Mutations in an antibody Fv modelled against an HPt domain-containing protein

The target was an HPt domain-containing protein from Rhodoblastus.

Target sequence: MSLAHDEQNRSAPSCPIDLVHLSRQTMGDRALEHEVLALFERQASHIGGKLTTLETGADHVVRADLAHKLKGSARAVGAFAVAKAAENYEHSARAGLMRAMDSRQLQEALAEALGALRELNG

Starting Fv, numbered sequentially along each chain: VH: QVQLQQSGAELVKPGASVKISCKASGYIFSFLVFNWVKQRPGKGLEWIGQIIRIFDEINYNGKFKGKATLTADKSSSTAYMQFSSLTSEDSAVYFCARDLFFDTPQLRYWGQGTTLTVSS VL: DIQMTQTTSSLSASLGDRVSISCRASQDIVDMLNWYQQKPDGTVKLLIHYAKTLHSGVPSRFSGSGFGTDYSLTITNLEQEDIATYFCQQSLSDTVTFGAGTKLEIK

Predicted complex (target, then binder):
């Protein structure tokens, strides 16, 4: 499931999707969990792709609004690494500053979460 | 199958208050986002606000702050919108619409509408 | 707030026609746009989300296009059941805003 092909040494500190959180929020309804994750995957892919293709100097308000939306969605499904990275990205973007670290951290968190979603859907 | 059942039409006097309900069936209530939309006859759609149950957040269109009050009852899976100090400009059809949080504000499922008539 | 403008308030067309309904946002909304159909009886349905993605159960004669601030809904092979008012709505901001609507009539 999750990142099962990673060494077991990494399993304790983080999981891209906190399935205990998600199960708690859905009361264990597997059909709802599936629907929620599919919707999150669609939004995360769209926002992630858009943030990658926006040119340097693109409107920082647009970037902040995209990150804000992603932050909320990630919190709801239990993708807390994505939520934290999106929060940092949003904060920097609203300040009119974009750092390579913020962008990199968000893309890495997204890649891990989307990869985990592929495993769950697979 | 998700179904939204709104309360029936209301005919009230100016200055009165009214509470419109929207019951969601067959779904875990805490994960839903309820939106309320106003449509005056022959006019466009105007967003009133939303309740995001998973975070217990309520967001209002500034035009409706102080006019509309949004609440929810988890035990009955019902969202409510209350108006106070009604005037003829409040006469409209009011829709509830819901989505799961991640599609917000994607108003995927709409109730049938509740007609409010404020007349002297 | 992000303003959504549909400059055409009504549009007349014949059965079988191809029609396009325009929507402009006051800022780049990065394809975070939905289209809704409201039938004469008041029933509202989602047609298109993320600017171009057809909602489940919507006929393929509906399509969405555009980017940035300029978006369109296109209906091909216009049918009687397509008589409705069409609204765009941006989904980028937490403050939801709609276009004023475009009423489609059959001549």
């Amino acid at each position: 499931m999750s990142l099962a092909h990673d060494e077991q040494n990494r399993s304790a500190p983080s999981c891209p999707i906190d399935l205990v959180h998600l199960s708690r929020q859905t009361m264990g309804d597997r059909a709802l969990e599936h629907e929620v994750l599919a919707l999150f995957e669609r939004q995360a892919s769209h926002i992630g792709g858009k943030l990658t293709t926006l040119e340097t100097g693109a409107d920082h308000v647009v970037r902040a609004d995209l990150a804000h939306k992603l932050k909320g969605s990630a919190r709801a499904v239990g993708a807390f690494a994505v939520a934290k990275a999106a929060e940092n990205y949003e904060h920097s973007a609203r300040a009119g500053l974009m750092r390579a670290m913020d962008s990199r951290q968000l893309q890495e968190a997204l890649a891990e979460a989307l990869g985990a979603l592929r495993e769950l859907n697979g | 199958q998700v179904q939204l059942q709104q309360s029936g039409a209301e005919l009230v006097k100016p200055g009165a208050s009214v509470k419109i309900s929207c019951k969601a069936s067959g779904y875990i209530f805490s994960f839903l986002v309820f939106n309320w939309v106003k449509q005056r006859p022959g006019k466009g759609l105007e967003w009133i606000g939303q309740i995001i149950r998973i975070f217990d957040e309520i967001n209002y269109n500034g035009k409706f702050k102080g006019k509309a009050t949004l609440t929810a009852d988890k035990s009955s899976s019902t969202a409510y919108m209350q108006f106070s100090s009604l005037t003829s400009e409040d006469s409209a059809v009011y829709f509830c619409a819901r989505d799961l949080f991640f599609d917000t504000p994607q108003l995927r499922y709409w109730g049938q509408g509740t007609t409010l008539t404020v007349s002297s | 707030d992000i303003q959504m403008t549909q400059t055409t308030s009504s549009l007349s067309a014949s059965l079988g026609d191809r029609v396009s309904i325009s929507c402009r946002a006051s800022q780049d909304i990065v394809d975070m746009l939905n289209w809704y159909q409201q039938k004469p009886d008041g029933t509202v349905k989602l047609l298109i989300h993320y600017a171009k993605t057809l909602h489940s159960g919507v006929p393929s004669r509906f399509s969405g296009s555009g980017f940035g601030t300029d978006y369109s809904l296109t209906i091909t092979n216009l049918e009687q059941e397509d008589i409705a008012t069409y609204f765009c709505q941006q989904s980028l901001s937490d403050t939801v805003t709609f276009g004023a609507g475009t009423k489609l009539e059959i001549k």

All structures and binding outcomes reported here were computed, and none was measured.

The first mutant combined VH I54V in CDR-H2 with VH L100H in CDR-H3. VH Ile54 had contacted target Gln25 and Ala76, and VH Leu100 target Glu35 and Leu39. The pair was expected to leave the complex essentially unchanged from the starting design, the initial incumbent. Both replacements kept those partners, which probably explained the tolerance.

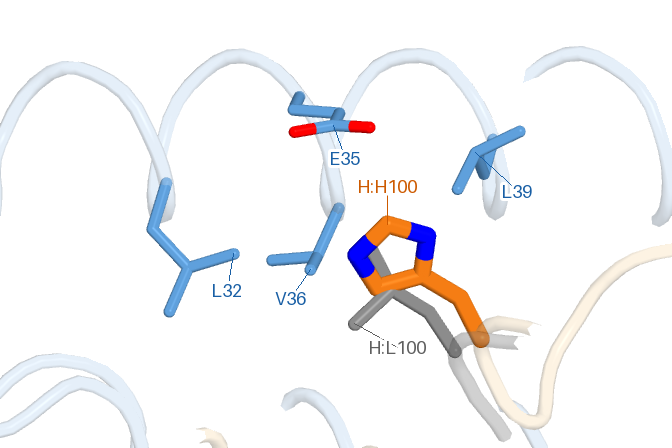
VH L100H beside target Glu35 and Leu39, with the old side chain gray, the new one orange and target residues blue. In every panel, a dashed line is a polar contact in that particular model; the text follows the consensus of the predictions, so the two can differ.

VL T53W in CDR-L2 was paired with VL S91A in CDR-L3. VL Thr53 had no persistent contact, while VL Ser91 hydrogen-bonded to target Lys69 through its backbone. With both applied, predicted binding was maintained. The tryptophan only grazed target Arg42, and alanine retained the backbone bond, suggesting that the serine hydroxyl was dispensable.

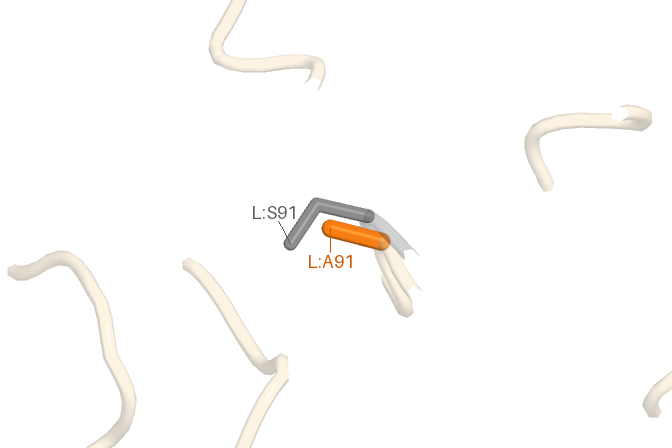
VL S91A, with no target residue near enough to be drawn.

VH P105Q and VL L92I replaced a CDR-H3 proline that brushed target Lys69 and a CDR-L3 leucine lying against target Asp65 and Leu66. Modelled engagement was comparable to the incumbent's. The isoleucine preserved the leucine's contacts, while target Lys69 gained a hydrogen bond from VH Gln105 and a salt bridge from VH Asp103. These polar gains may have been offset by the cost of shedding water.

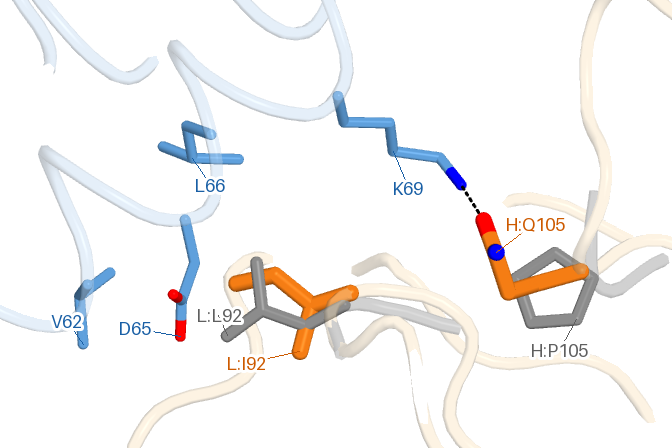
VL L92I and VH P105Q with target Asp65, Leu66 and Lys69.

VH I28L and VH F55N altered a CDR-H1 contact with target Leu32 and a CDR-H2 contact with target Arg75 and Ala76. The complex was predicted to be about as stable as before. VH Leu28 shifted to target Thr26 and Met27, VH Asn55 disengaged, and VH Thr104 reached target Gln43. The new contacts may have compensated for the lost ring.

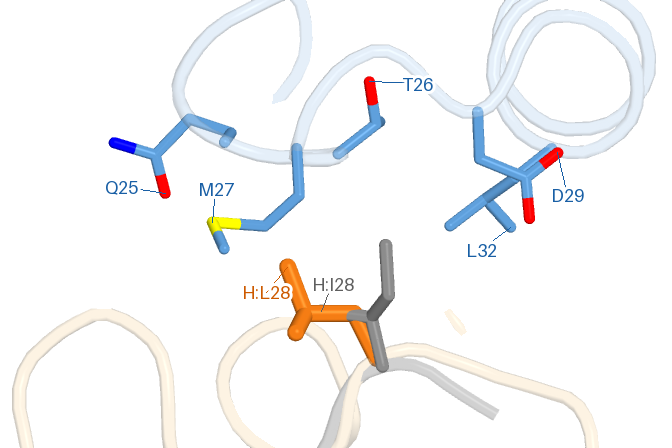
VH I28L near target Thr26, Met27 and Leu32.

VL V30L was combined with VL L92Y. VL Val30, in CDR-L1, had touched target Lys50, Val62 and Leu66 and made a backbone hydrogen bond to His46; VL Leu92 had rested against target Asp65 and Leu66. The pair shifted predicted binding unfavorably and was dropped. VL Leu30 lost target Lys50 and Val62, while VL Tyr92 traded its packing for hydrogen bonds to target Asp65 and Lys69. Reduced nonpolar contact was a plausible cause, although neither mutation was tested alone.

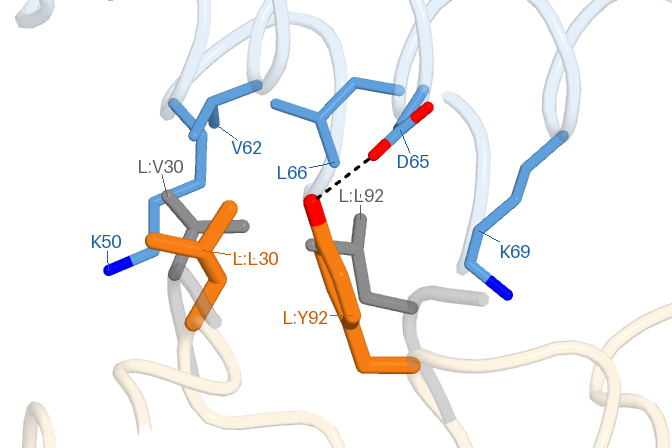
VL V30L and L92Y with target Lys50, Val62, Asp65, Leu66 and Lys69.

VH F31W and VL S91G changed a CDR-H1 phenylalanine touching target Gln25 and Val36 and the serine bonded to target Lys69. Together they were expected to strengthen the complex, and this mutant became the incumbent. VH Trp31 extended the packing to target Thr26, Leu32 and Ala76 and hydrogen-bonded to the Gln25 backbone, while VL Gly91 kept the bond to target Lys69. The larger indole and its NH donor offered a possible explanation, but the glycine could also have contributed.

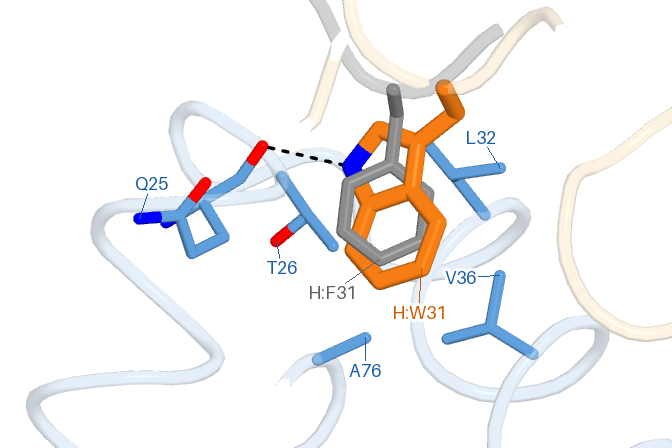
VH F31W among target Gln25, Thr26, Leu32, Val36 and Ala76.

VH I54V was then tested alone, at an isoleucine that now contacted only target Gln25. With it applied, predicted binding was reduced, and isoleucine was retained. The shorter valine scarcely reached Gln25, and VL Asp28 lay near the like-charged target Asp59. Because the same mutation had been tolerated in the first mutant, its cost appeared to depend on the surrounding residues.

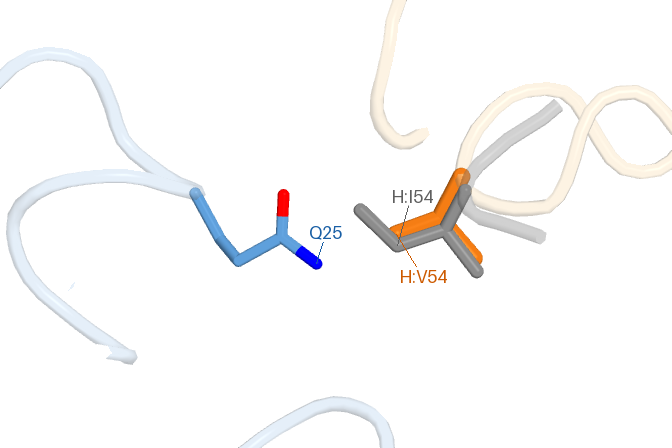
VH I54V beside target Gln25.

VH P105G and VL M32Y replaced the proline grazing target Lys69 and a CDR-L1 methionine then touching target Ile47, Leu66 and Lys69. Modelled engagement improved, and both were carried forward. The glycine remained marginal, and VL Tyr32 kept target Leu66 and Lys69 but not Ile47. VL Tyr50 gained a hydrogen bond to target His46 as VL Val30 lost its own. An aromatic face against the lysine's aliphatic stem, or a more flexible CDR-H3, may have helped, but the contacts did not settle this.

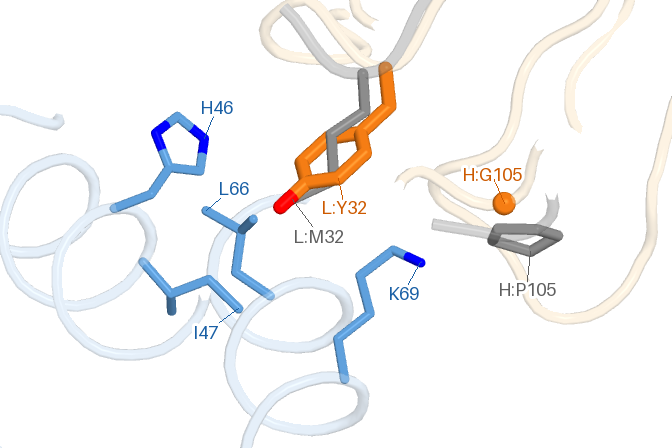
VL M32Y and VH P105G with target Ile47, Leu66 and Lys69.

VH F55E and VL L92H removed a phenylalanine covering target Gly72, Arg75 and Ala76 and the leucine against target Asp65 and Leu66. The resulting complex was predicted to be less stable, so the incumbent stood. VH Glu55 only skimmed target Gly72 and Ser73, and the salt bridge from VH Glu57 to target Arg75 disappeared. VL His92 kept the leucine's partners and added target Val62. Crowding two carboxylates may have been costly, although the histidine could not be excluded.

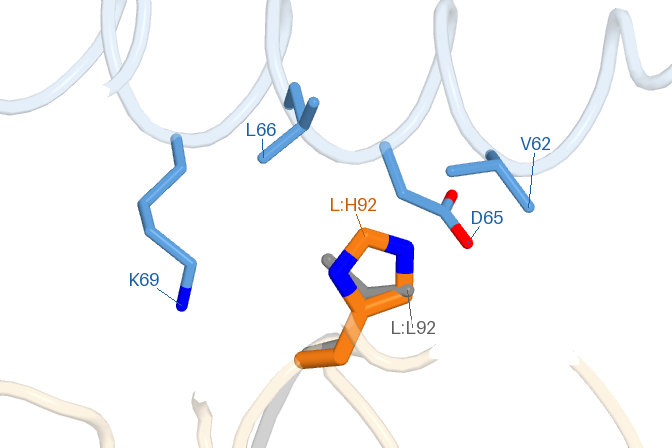
VL L92H with target Val62, Asp65, Leu66 and Lys69.

VH I52V and VH L100D changed a CDR-H2 isoleucine with no lasting contact and a leucine now barely reaching target Glu35 and Leu39. They left predicted binding about where it was. Neither new residue engaged the target, and VH Phe101 moved from target Gly72 and Ala76 to Val36 and Leu39. Both mutated positions seemed peripheral.

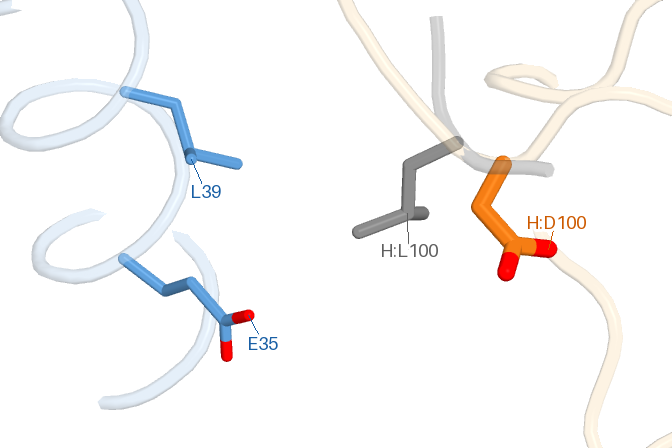
VH L100D near target Glu35 and Leu39.

VH I54T and VL D94L replaced the isoleucine against target Gln25 and a CDR-L3 aspartate hydrogen-bonded to target His68. No clear change in the complex's strength was expected. The threonine lost contact, the leucine rested against His68, and CDR-H3 contacts rearranged. Nonpolar packing may have substituted for the hydrogen bond.

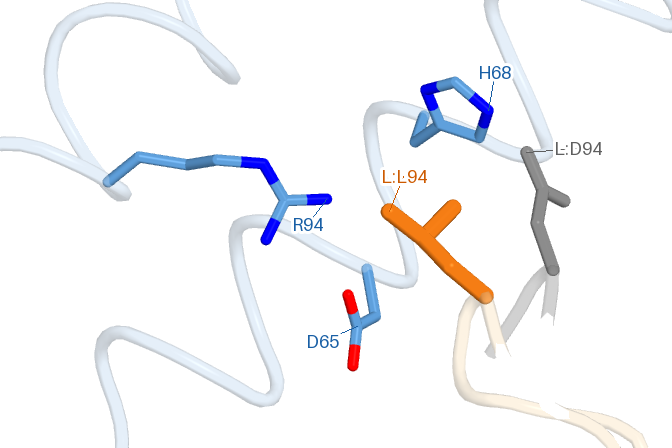
VL D94L near target Asp65, His68 and Arg94.

VH F101I replaced the CDR-H3 phenylalanine lying against target Gly72 and Ala76. With this single mutation, predicted binding was enhanced, and the mutant became the incumbent. The isoleucine kept only Ala76, but VH Trp31 reached target Val77, VH Ile54 regained target Ala76, and VH Thr104 formed a backbone hydrogen bond to target Lys69. The smaller side chain probably let neighboring residues settle closer to the target helix.

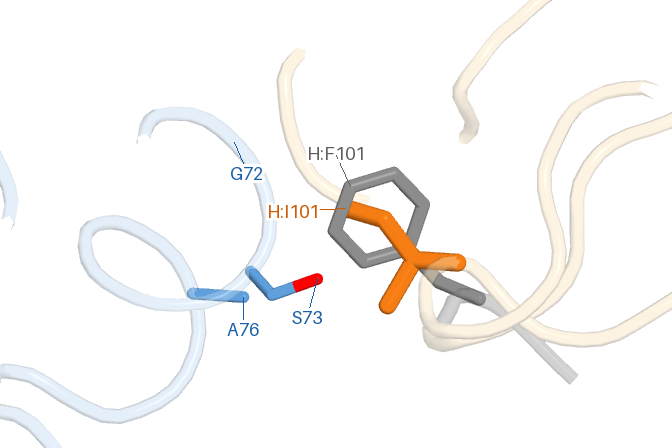
VH F101I with target Gly72, Ser73 and Ala76.

VH I28L and VH F55N were retested in this background, where the isoleucine touched target Leu32 and the phenylalanine target Gly72, Arg75 and Ala76. Modelled engagement was comparable to the incumbent's. The leucine kept Leu32, which VH Tyr27 also reached, but the asparagine again disengaged. VH Trp31 lost its hydrogen bond and VH Glu57 its salt bridge. The contacts did not explain why these losses were tolerated.

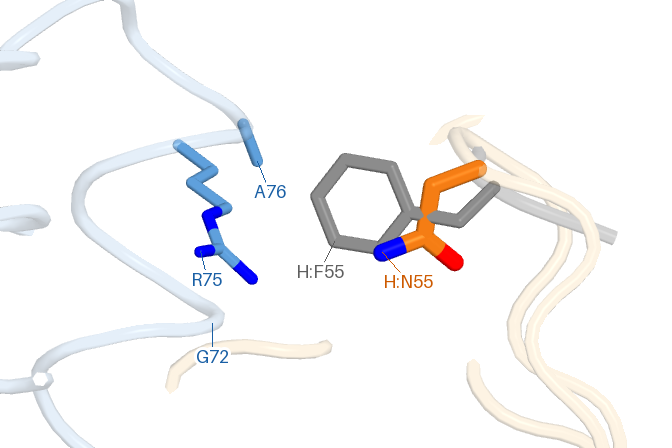
VH F55N near target Gly72, Arg75 and Ala76.

VH S30T accompanied the reversion VH W31F. The serine had grazed target Gln25, whereas the tryptophan touched target Leu22, Gln25, Thr26, Val36, Ala76 and Val77 and bonded to the Gln25 backbone. The complex was predicted to be about as stable as before. The threonine stayed marginal, and the phenylalanine retained Thr26, Val36 and Ala76 without the hydrogen bond. The smaller ring apparently sufficed here, perhaps aided by new contacts from VH Tyr27, Ile101 and Phe102.

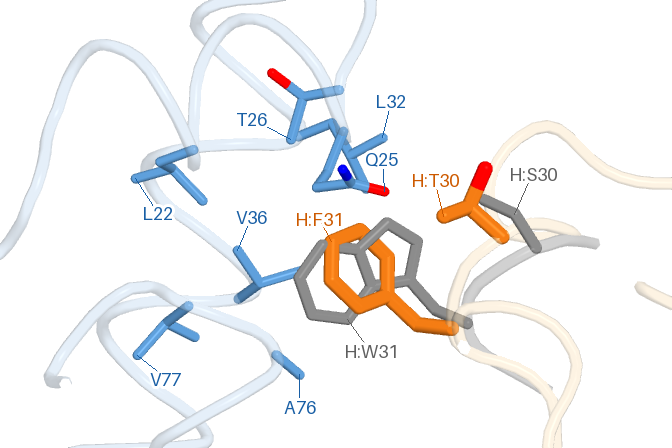
VH W31F and S30T with target Gln25, Thr26, Val36 and Ala76.

VH W31F was also paired with VH I54V, changing the same tryptophan and the isoleucine against target Gln25 and Ala76. Predicted binding stayed near the incumbent's level. The phenylalanine touched target Gln25, Thr26, Val36 and Ala76, and the valine kept both of the isoleucine's partners. VH Ser30 now hydrogen-bonded to the target Gln25 backbone, possibly replacing the indole's bond.

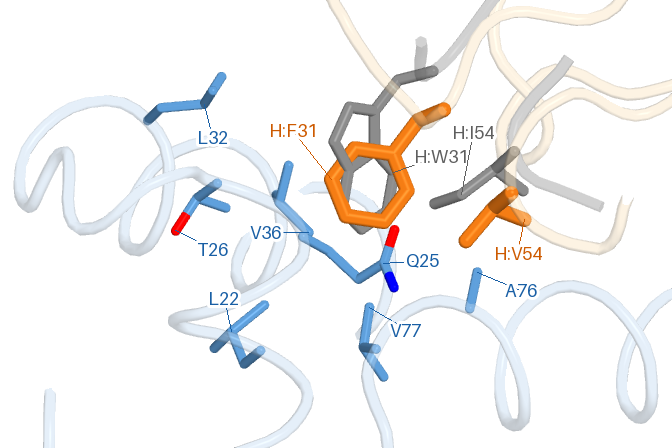
VH W31F and I54V with target Gln25, Thr26, Val36 and Ala76.

The best design overall carried VH F31W, F101I and P105G with VL M32Y and S91G. It was predicted to bind far better than the starting Fv, with a confidently modelled interface.

Final Fv: VH: QVQLQQSGAELVKPGASVKISCKASGYIFSWLVFNWVKQRPGKGLEWIGQIIRIFDEINYNGKFKGKATLTADKSSSTAYMQFSSLTSEDSAVYFCARDLIFDTGQLRYWGQGTTLTVSS VL: DIQMTQTTSSLSASLGDRVSISCRASQDIVDYLNWYQQKPDGTVKLLIHYAKTLHSGVPSRFSGSGFGTDYSLTITNLEQEDIATYFCQQGLSDTVTFGAGTKLEIK

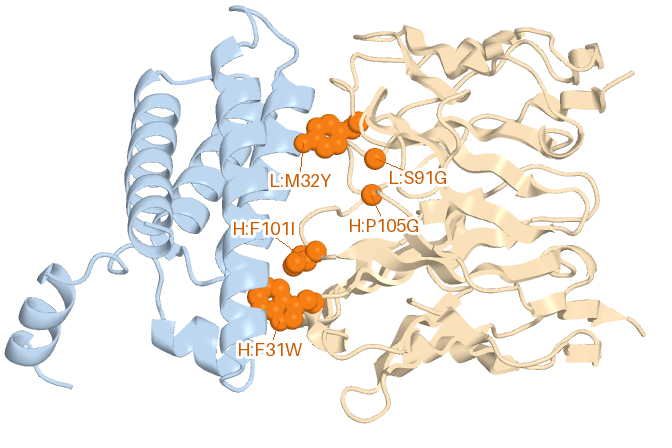
The final complex, with the target pale blue, the binder pale orange and side chains differing from the start as orange spheres.

Overall, the predictions favored nonpolar coverage of the target surface around Val36, Ala76 and Val77. This came from an aromatic residue at VH 31, tryptophan or, in the final background, phenylalanine, and from the unvaried VH Phe102, which also reached target Leu39 and Phe40. Beside them, isoleucine was preferred to phenylalanine at VH 101, the only gain traced to a single mutation. Near target Val62 and Leu66, the favored set was VL Val30, VL Tyr32 and an aliphatic residue at VL 92. Target Lys69 was held by hydrogen bonds from VH Thr104 and the backbone of VL Gly91. Glycine at VL 91 and VH 105 was favored only as part of a pair, while VH 28, VH 52, VH 100 and VL 94 tolerated the substitutions tried.

The predictions argued against combining VL Leu30 with VL Tyr92, or VH Glu55 with VL His92, and shortening VH Ile54 carried a context-dependent risk. Extra polar contacts did not reliably improve modelled binding, and closely fitting side chains appeared to matter more than large ones.